# A minibinder for a Jatrophihabitans nucleotidyltransferase family protein

The starting design is a 65-residue minibinder that lies along a strand and a neighboring helix of its target, a nucleotidyltransferase family protein from Jatrophihabitans. All structures and effects on binding here are computed estimates, not measurements.

Target: MTTGDEAVGVVLAAGAGRRMGAPKAELVVDGVRLLDRAIATLRGGGCTEVIAVVRDGVSASGARLVVNPDPDRGLASSLRLGLAAAETGGADIAVVLLVDVPGVNADAVRRVRSTVAAALAAGRPGLAVATYSEGRGHPVALSRPHWQQAAAAAYGDTGLRAFMQRNPDLVTEVPCHGDSRDLDTPADLRALAACAIPAHDGRPRSLGNGGETQPPYAAPT

Starting design: MTRLEVYDLKGNFLGAYAFKGIESYKKLKVREWYIKEYQFWLFIKKSGQRITVAVKKNRIVKIKE

This is the structural model for those sequences.
């Protein structure tokens, strides 16, 4: 009966944002940094703790930070550090989210987390991937017995896709609403600002708890 | 201000991390971590926030106040 009782969120937030001209974690959409939005999404979906894998100089409240010493080696290095940090705690489920997918909502987190929790209660550790009209997206939830294998399978920018491709029998697809498209260019940021994606409470949030203010990449409004 | 300074094995300075509001720190004993190429240093802020810094294993770490 000791199954699926705790989930940890893992946001991969060390991307340099080269096409954006600044670290992706620091980009501001509708008054909220992408990192703070991702942390709130993971918590809103039922992750009691959040691990944020960041590059040096990035701060946040509401998460345990893991500073990646080699953030430019690709997504796999951040995934390995995030899952390694998750293993030091007691959670049985990790819910992995990229920082640059601001259209992913807390309901998607809840759905993938609940799917893995139910499988664990039935004695079947596994993985749940959110799906959208365009195919598989984010987040991805995976049970603790698979964390080491998933981290080992990752290379370059593949993240969890490599593990899922090698282990199709472990994967449950979970239909979700929302938008798992990533922010990659300044045009993406401007288009998103024009659409005014609602924040959880609808108001911009100050970043004063981090103590550091960065020039925003926010599009003109 | 607490600094984690990183040196190579020849003693050359490679860089540093700086954090405000640190109450305590320790090197983590991480026997089960599948990333065996790193040493991990935990910093705990007075706020209770935990920050883990991964440093390559073959590096010398010095903590400065």
């Amino acid at each position: 009966m000791t199954t699926g009782d705790e989930a940890v969120g893992v946001v991969l937030a060390a991307g340099a944002g080269r096409r954006m001209g600044a670290p992706k974690a620091e980009l501001v959409v509708d008054g909220v940094r992408l990192l703070d939005r991702a942390i709130a999404t993971l918590r809103g979906g039922g992750c009691t703790e959040v691990i944020a894998v960041v590059r040096d100089g990035v701060s946040a409240s509401g998460a345990r930070l893991v500073v990646n010493p080699d953030p430019d080696r690709g997504l796999a290095s951040s995934l390995r550090l995030g899952l390694a940090a998750a293993e030091t705690g007691g959670a049985d489920i990790a819910v992995v989210l990229l920082v640059d997918v601001p259209g992913v909502n807390a309901d998607a987190v809840r759905r993938v987390r609940s799917t893995v929790a139910a499988a664990l209660a039935a004695g079947r550790p596994g993985l749940a991937v959110a799906t959208y009209s365009e195919g598989r997206g984010h987040p991805v939830a995976l049970s603790r017995p698979h964390w080491q294998q998933a981290a080992a399978a990752a290379y370059g920018d593949t993240g969890l896709r490599a593990f899922m491709q090698r282990n199709p029998d472990l994967v449950t697809e979970v239909p979700c609403h929302g938008d798992s498209r990533d922010l990659d260019t300044p045009a993406d940021l401007r288009a998103l600002a024009a659409c005014a994606i609602p924040a959880h409470d609808g108001r911009p949030r100050s970043l004063g708890n981090g103590g550091e203010t960065q020039p925003p990449y926010a599009a003109p409004t | 201000m607490t600094r984690l300074e990183v040196y190579d094995l020849k003693g050359n300075f490679l860089g540093a991390y700086a954090f405000k509001g640190i109450e305590s720190y320790k090197k983590l004993k991480v026997r089960e971590w599948y990333i065996k190429e790193y040493q991990f240093w935990l910093f705990i802020k007075k706020s209770g926030q935990r920050i883990t810094v991964a440093v390559k294993k073959n590096r010398i770490v010095k903590i400065k106040e």

The binder's fifth strand pairs with target L65 and V67 through backbone hydrogen bonds from R50, T52 and A54. Its helix and fourth strand cover the target helix around L81 and A84. Mutated residues always belong to the binder.

## 1. I35T and A54L

Helix residue I35 rests on target R80, L81 and A84, and A54 on target P69 and L81. Is binding enhanced by this variant?

Prediction: No, diminished. No reliable pose emerges. Threonine may weaken a nonpolar contact, or leucine may crowd alanine's spot.

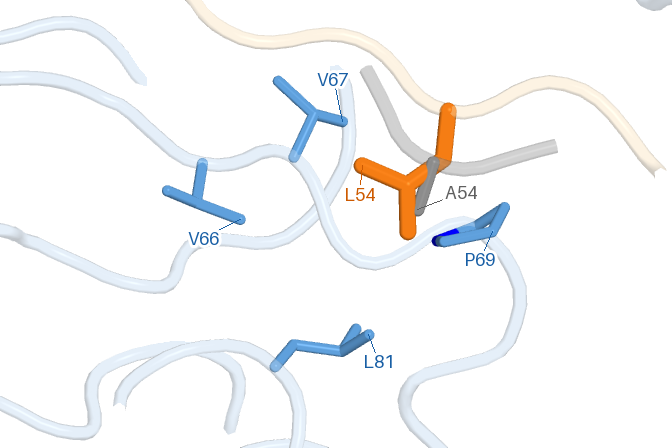
A54L near target P69 and L81, with the old side chain gray, the new one orange and target residues blue. The close-ups each come from a single predicted structure, whose polar contacts are dashed; the description keeps to bonds found in a majority of the models.

## 2. W33P and A54P

Helix residue W33 contacts target A84, A85 and T88, while A54 pairs with target V67. What happens to binding in this variant?

Prediction: It likely falls sharply. The binder's placement becomes uncertain. Proline lacks a backbone NH, so it could disrupt strand pairing, the helix or both.

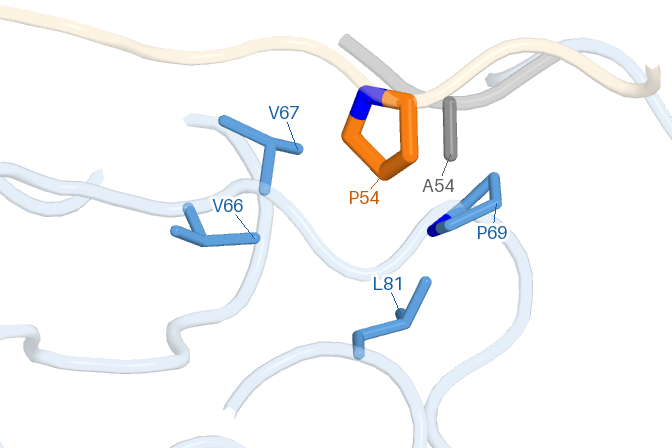
A54P near target V67, P69 and L81.

## 3. R50E and T52I

On the pairing strand, R50 lies against the similarly positive target R64, and T52 against target V66. Are these mutations harmful or helpful?

Prediction: Very helpful, apparently, and both carry forward. E50 forms a salt bridge with target R64, and I52 keeps threonine's contacts. Replacing repulsion with attraction probably helps, as may a greasier partner for valine, but their shares cannot be separated.

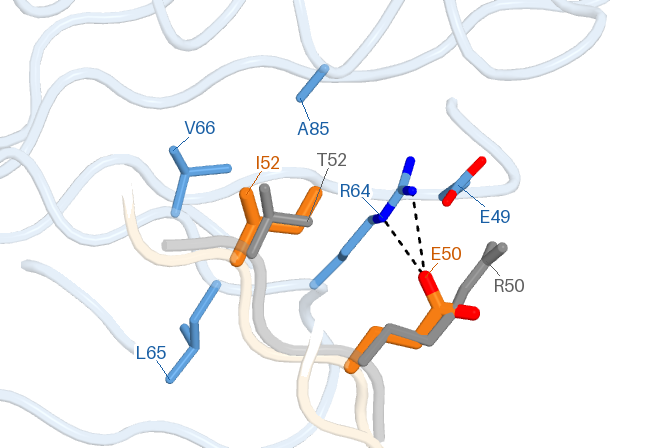
R50E and T52I near target R64, L65 and V66.

## 4. F19M and W33L

Second-strand F19 makes no lasting target contact, and W33 now leans on target Q148. If we swap in this variant, does the binder hold on any differently?

Prediction: Yes, it loses much of its hold. M19 stays off the interface, L33 only grazes target Q148, and the pose shifts. Losing tryptophan's broad surface may be responsible, though M19 could disturb the fold.

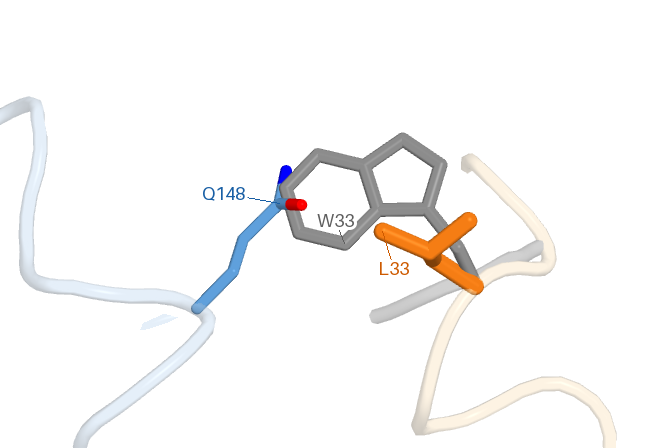
W33L near target Q148.

## 5. Y38N and K56Q

Fourth-strand Y38 covers target P69 and L81 and hydrogen-bonds to target R73. Fifth-strand K56 touches target T221. How does this variant stack up against the running best?

Prediction: Far behind it. No dependable pose is found, perhaps because small, polar asparagine cannot replace a ring over nonpolar residues.

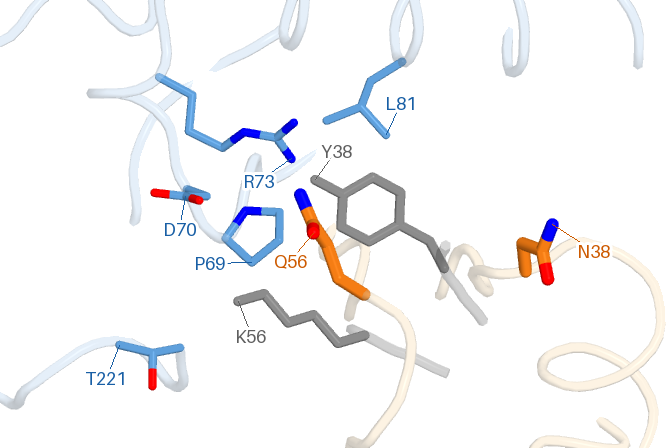
Y38N and K56Q laid onto the earlier pose, near target P69, R73, L81 and T221.

## 6. Y34W and R59L

Helix residue Y34 skims target Q148, and loop residue R59 hydrogen-bonds to the backbone of target T221. What happens when the binder carries both mutations?

Prediction: Binding probably stays level, and neither is kept. W34 spreads over target L83, A84, E87, W147, Q148 and A151. That gain may be offset as L59 loses contact and binder E37 and Y38 release target R73.

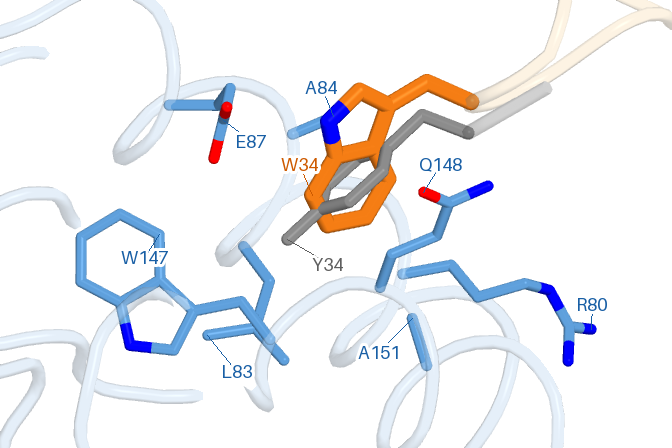
Y34W near target L83, E87, W147 and Q148.

## 7. G15R and R31P

Second-strand G15 brushes target A218 and P220, while loop residue R31 forms a salt bridge with target E87. Is binding enhanced by this variant?

Prediction: Yes, enhanced, and both mutations carry forward. In a shifted pose, R15 hydrogen-bonds to the backbone of target P69, P31 settles on target A84 and E87, and binder F40 reaches target A84. The new bond, a stiffer loop or both may help.

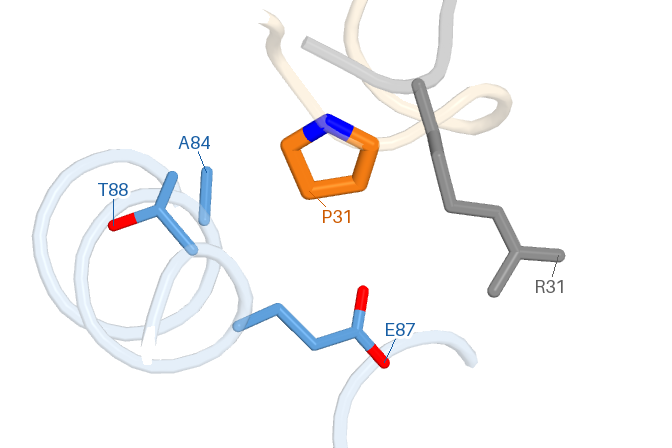
R31P near target A84, E87 and T88.

## 8. L4I and L28Y

First-strand L4 sits off the interface, and loop residue L28 touches target T88. What happens to binding in this variant?

Prediction: It likely goes down. Y28 adds a hydrogen bond to target T88, but binder P31 and W33 lose contact with target A84. The larger ring may displace them, or I4 may alter the fold.

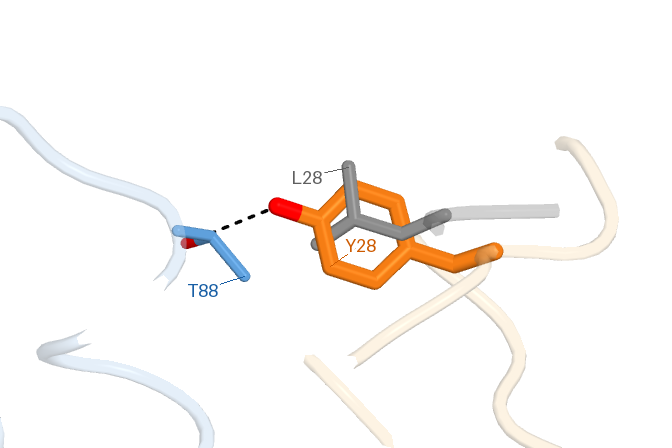
L28Y near target T88.

## 9. Q49F and I52W

On the pairing strand, Q49 hydrogen-bonds to the backbone of target A60 and A63, and I52 contacts target R64 and V66. Are these mutations harmful or helpful?

Prediction: Very harmful, apparently. The binder has no convincing placement. Phenylalanine's side chain cannot make glutamine's hydrogen bonds, and tryptophan may be too bulky here.

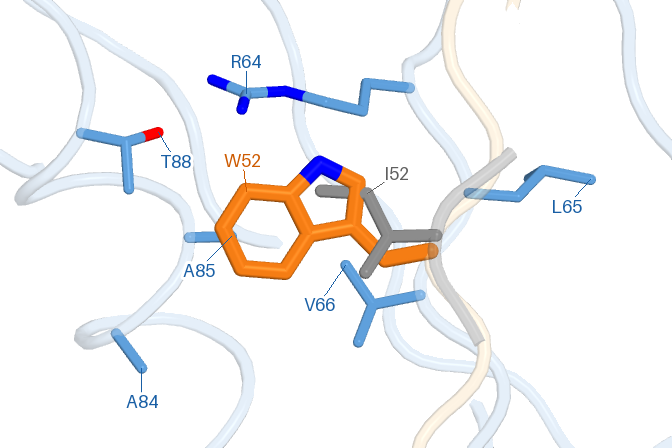
I52W near target R64, V66 and A85.

## 10. Y34I

Y34 now lies on target R80, L81 and A84. With isoleucine there, does the binder hold on any differently?

Prediction: Yes, it holds on better, and Y34I carries forward. I34 contacts target R80 and A84, and binder E37 gains a salt bridge with target R80. A compact aliphatic side chain may fit this helix face better than a ring.

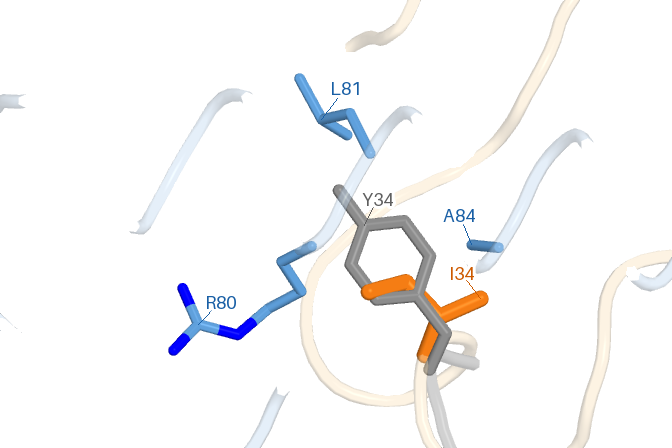
Y34I near target R80, L81 and A84.

## 11. L28K and E50Y

L28 touches target T88, and E50 pairs its charge with target R64. How does this variant stack up against the running best?

Prediction: Far behind it. The pose is unresolved. Losing the salt bridge is a plausible cause, though lysine may contribute.

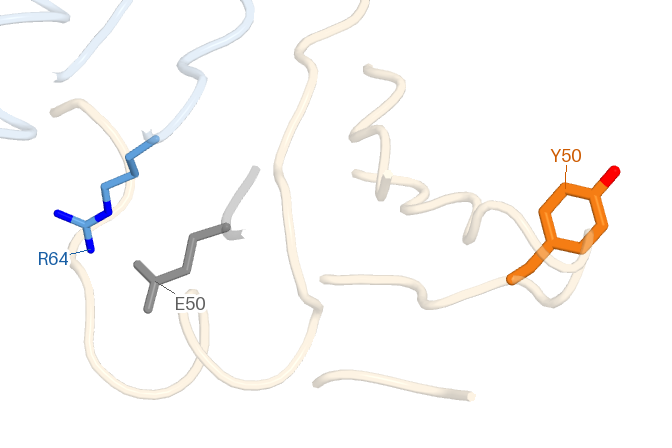
E50Y laid onto the earlier pose, near target R64.

## 12. I34L

I34 rests on target R80 and A84. What happens when the binder carries leucine instead?

Prediction: Binding probably stays level, so I34 remains. L34 touches only target R80, and binder E37 loses its salt bridge. Either aliphatic shape seems acceptable.

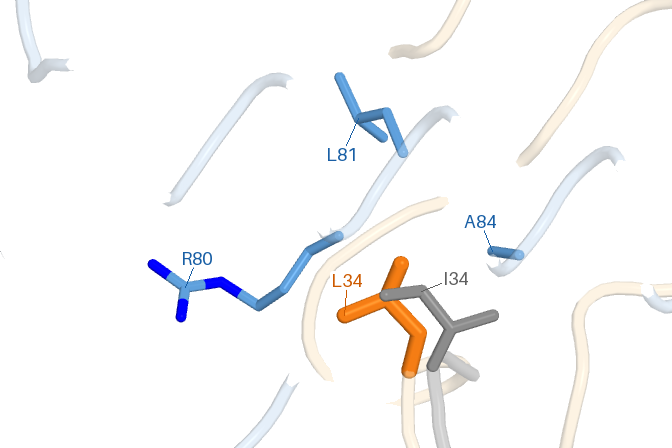
I34L near target R80, L81 and A84.

## 13. E37Q

Helix residue E37 forms a salt bridge with target R80. Is binding enhanced by neutral glutamine?

Prediction: No, essentially unaltered, so E37 remains. Q37 hardly reaches target R80, suggesting that the bridge contributes little.

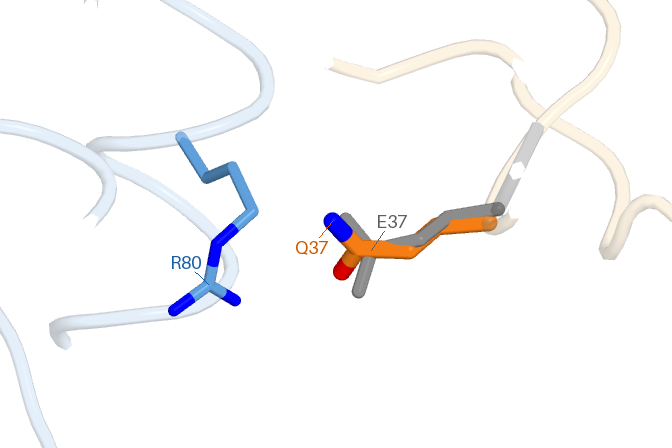
E37Q near target R80.

## 14. F40K and E50F

Fourth-strand F40 covers target L81, A84 and A85, while E50 bridges to target R64. What happens to binding in this variant?

Prediction: It likely drops steeply. No trustworthy pose emerges. Lysine brings charge to a nonpolar patch and phenylalanine removes a charge pair, and either could be costly.

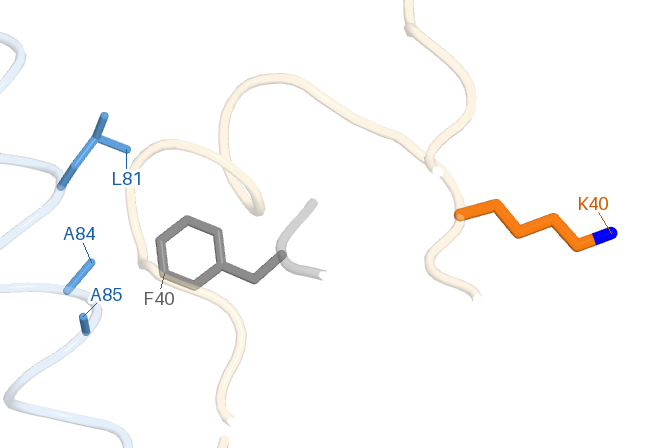
F40K laid onto the earlier pose, near target L81, A84 and A85.

## 15. L28Y and E50D

L28 meets target T88, and E50 reaches target R64. Are these mutations harmful or helpful?

Prediction: Very harmful, apparently. The placement is uncertain. L28Y accompanies a milder loss in variant 8, hinting that aspartate, despite its matching charge, is too short or suits the strand poorly.

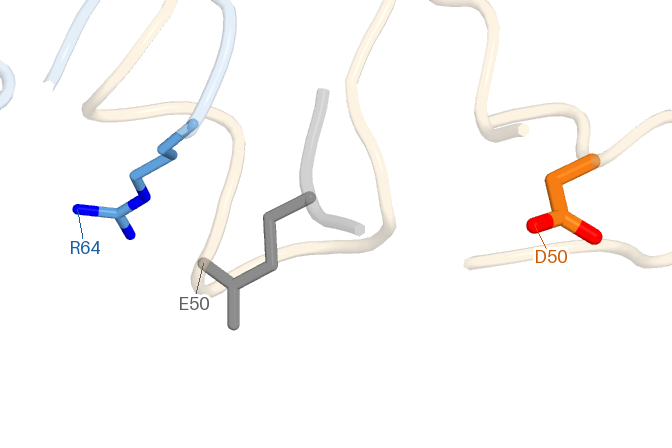
E50D laid onto the earlier pose, near target R64.

## 16. E37K

E37 pairs with target R80. If we reverse its charge, does the binder hold on any differently?

Prediction: Not really, and E37 stays. K37 makes only glancing contact with target R80, perhaps because flexible lysine can turn away.

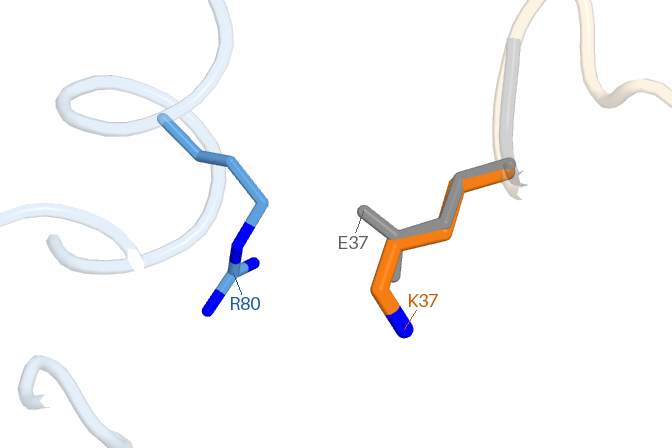
E37K near target R80.

## 17. K29N and I52D

Loop residue K29 grazes target T88, and I52 lies against target R64 and V66. How does this variant stack up against the running best?

Prediction: Far behind it. No clear pose appears. Aspartate, a poor strand former, probably makes a bad neighbor for valine, though K29N is not tested alone.

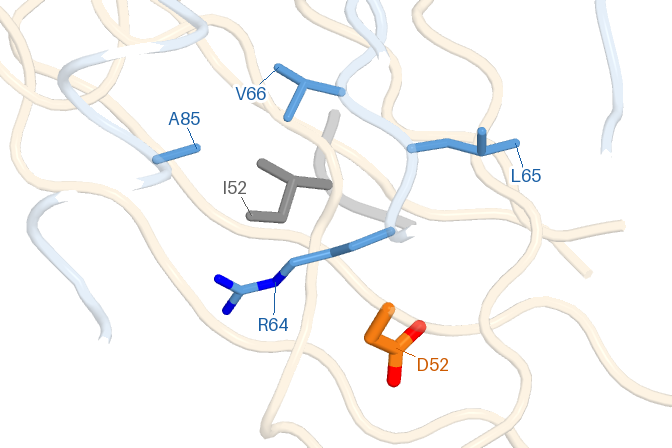
I52D laid onto the earlier pose, near target R64 and V66.

## 18. E50A and V53W

E50 bridges to target R64, and V53, on the same strand, brushes target V67. What happens when the binder carries both mutations?

Prediction: Binding probably deteriorates greatly. The binder cannot be placed reliably. Alanine gives up the salt bridge, and tryptophan may crowd the paired strands.

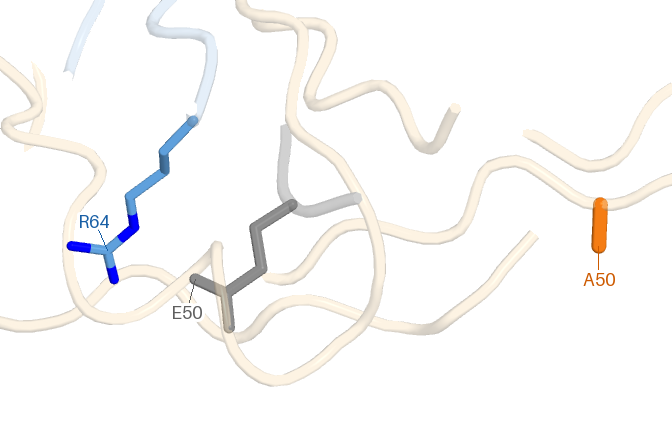
E50A laid onto the earlier pose, near target R64.

## What does this target want from a binder?

The overall best is variant 10, carrying G15R, R31P, Y34I, R50E and T52I. It is predicted to bind far better than the start, with a confidently modelled interface.

Final design: MTRLEVYDLKGNFLRAYAFKGIESYKKLKVPEWIIKEYQFWLFIKKSGQEIIVAVKKNRIVKIKE

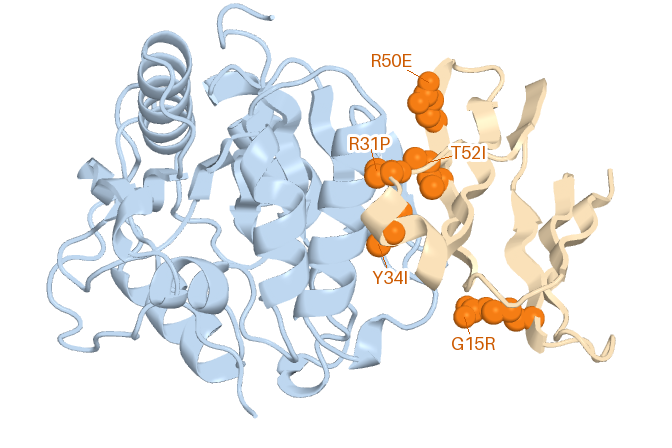
The final complex, with the target pale blue, the binder pale orange and side chains that differ from the start as orange spheres.

The predictions favor a binder strand paired with target L65 and V67, carrying glutamate at position 50 for target R64, isoleucine at 52 for target V66, glutamine at 49 and a small alanine at 54. Every variant replacing E50 fares far worse, though each includes a second mutation.

Against the target helix, they favor nonpolar cover from binder W33, Y38 and F40, with isoleucine or leucine at 34. Binder R15 and P31 are favored as a pair, while charge at 37 seems to matter little.

Judging from paired mutations, they discourage proline, aspartate or added bulk on the pairing strand, and polar replacements for the rings covering target L81.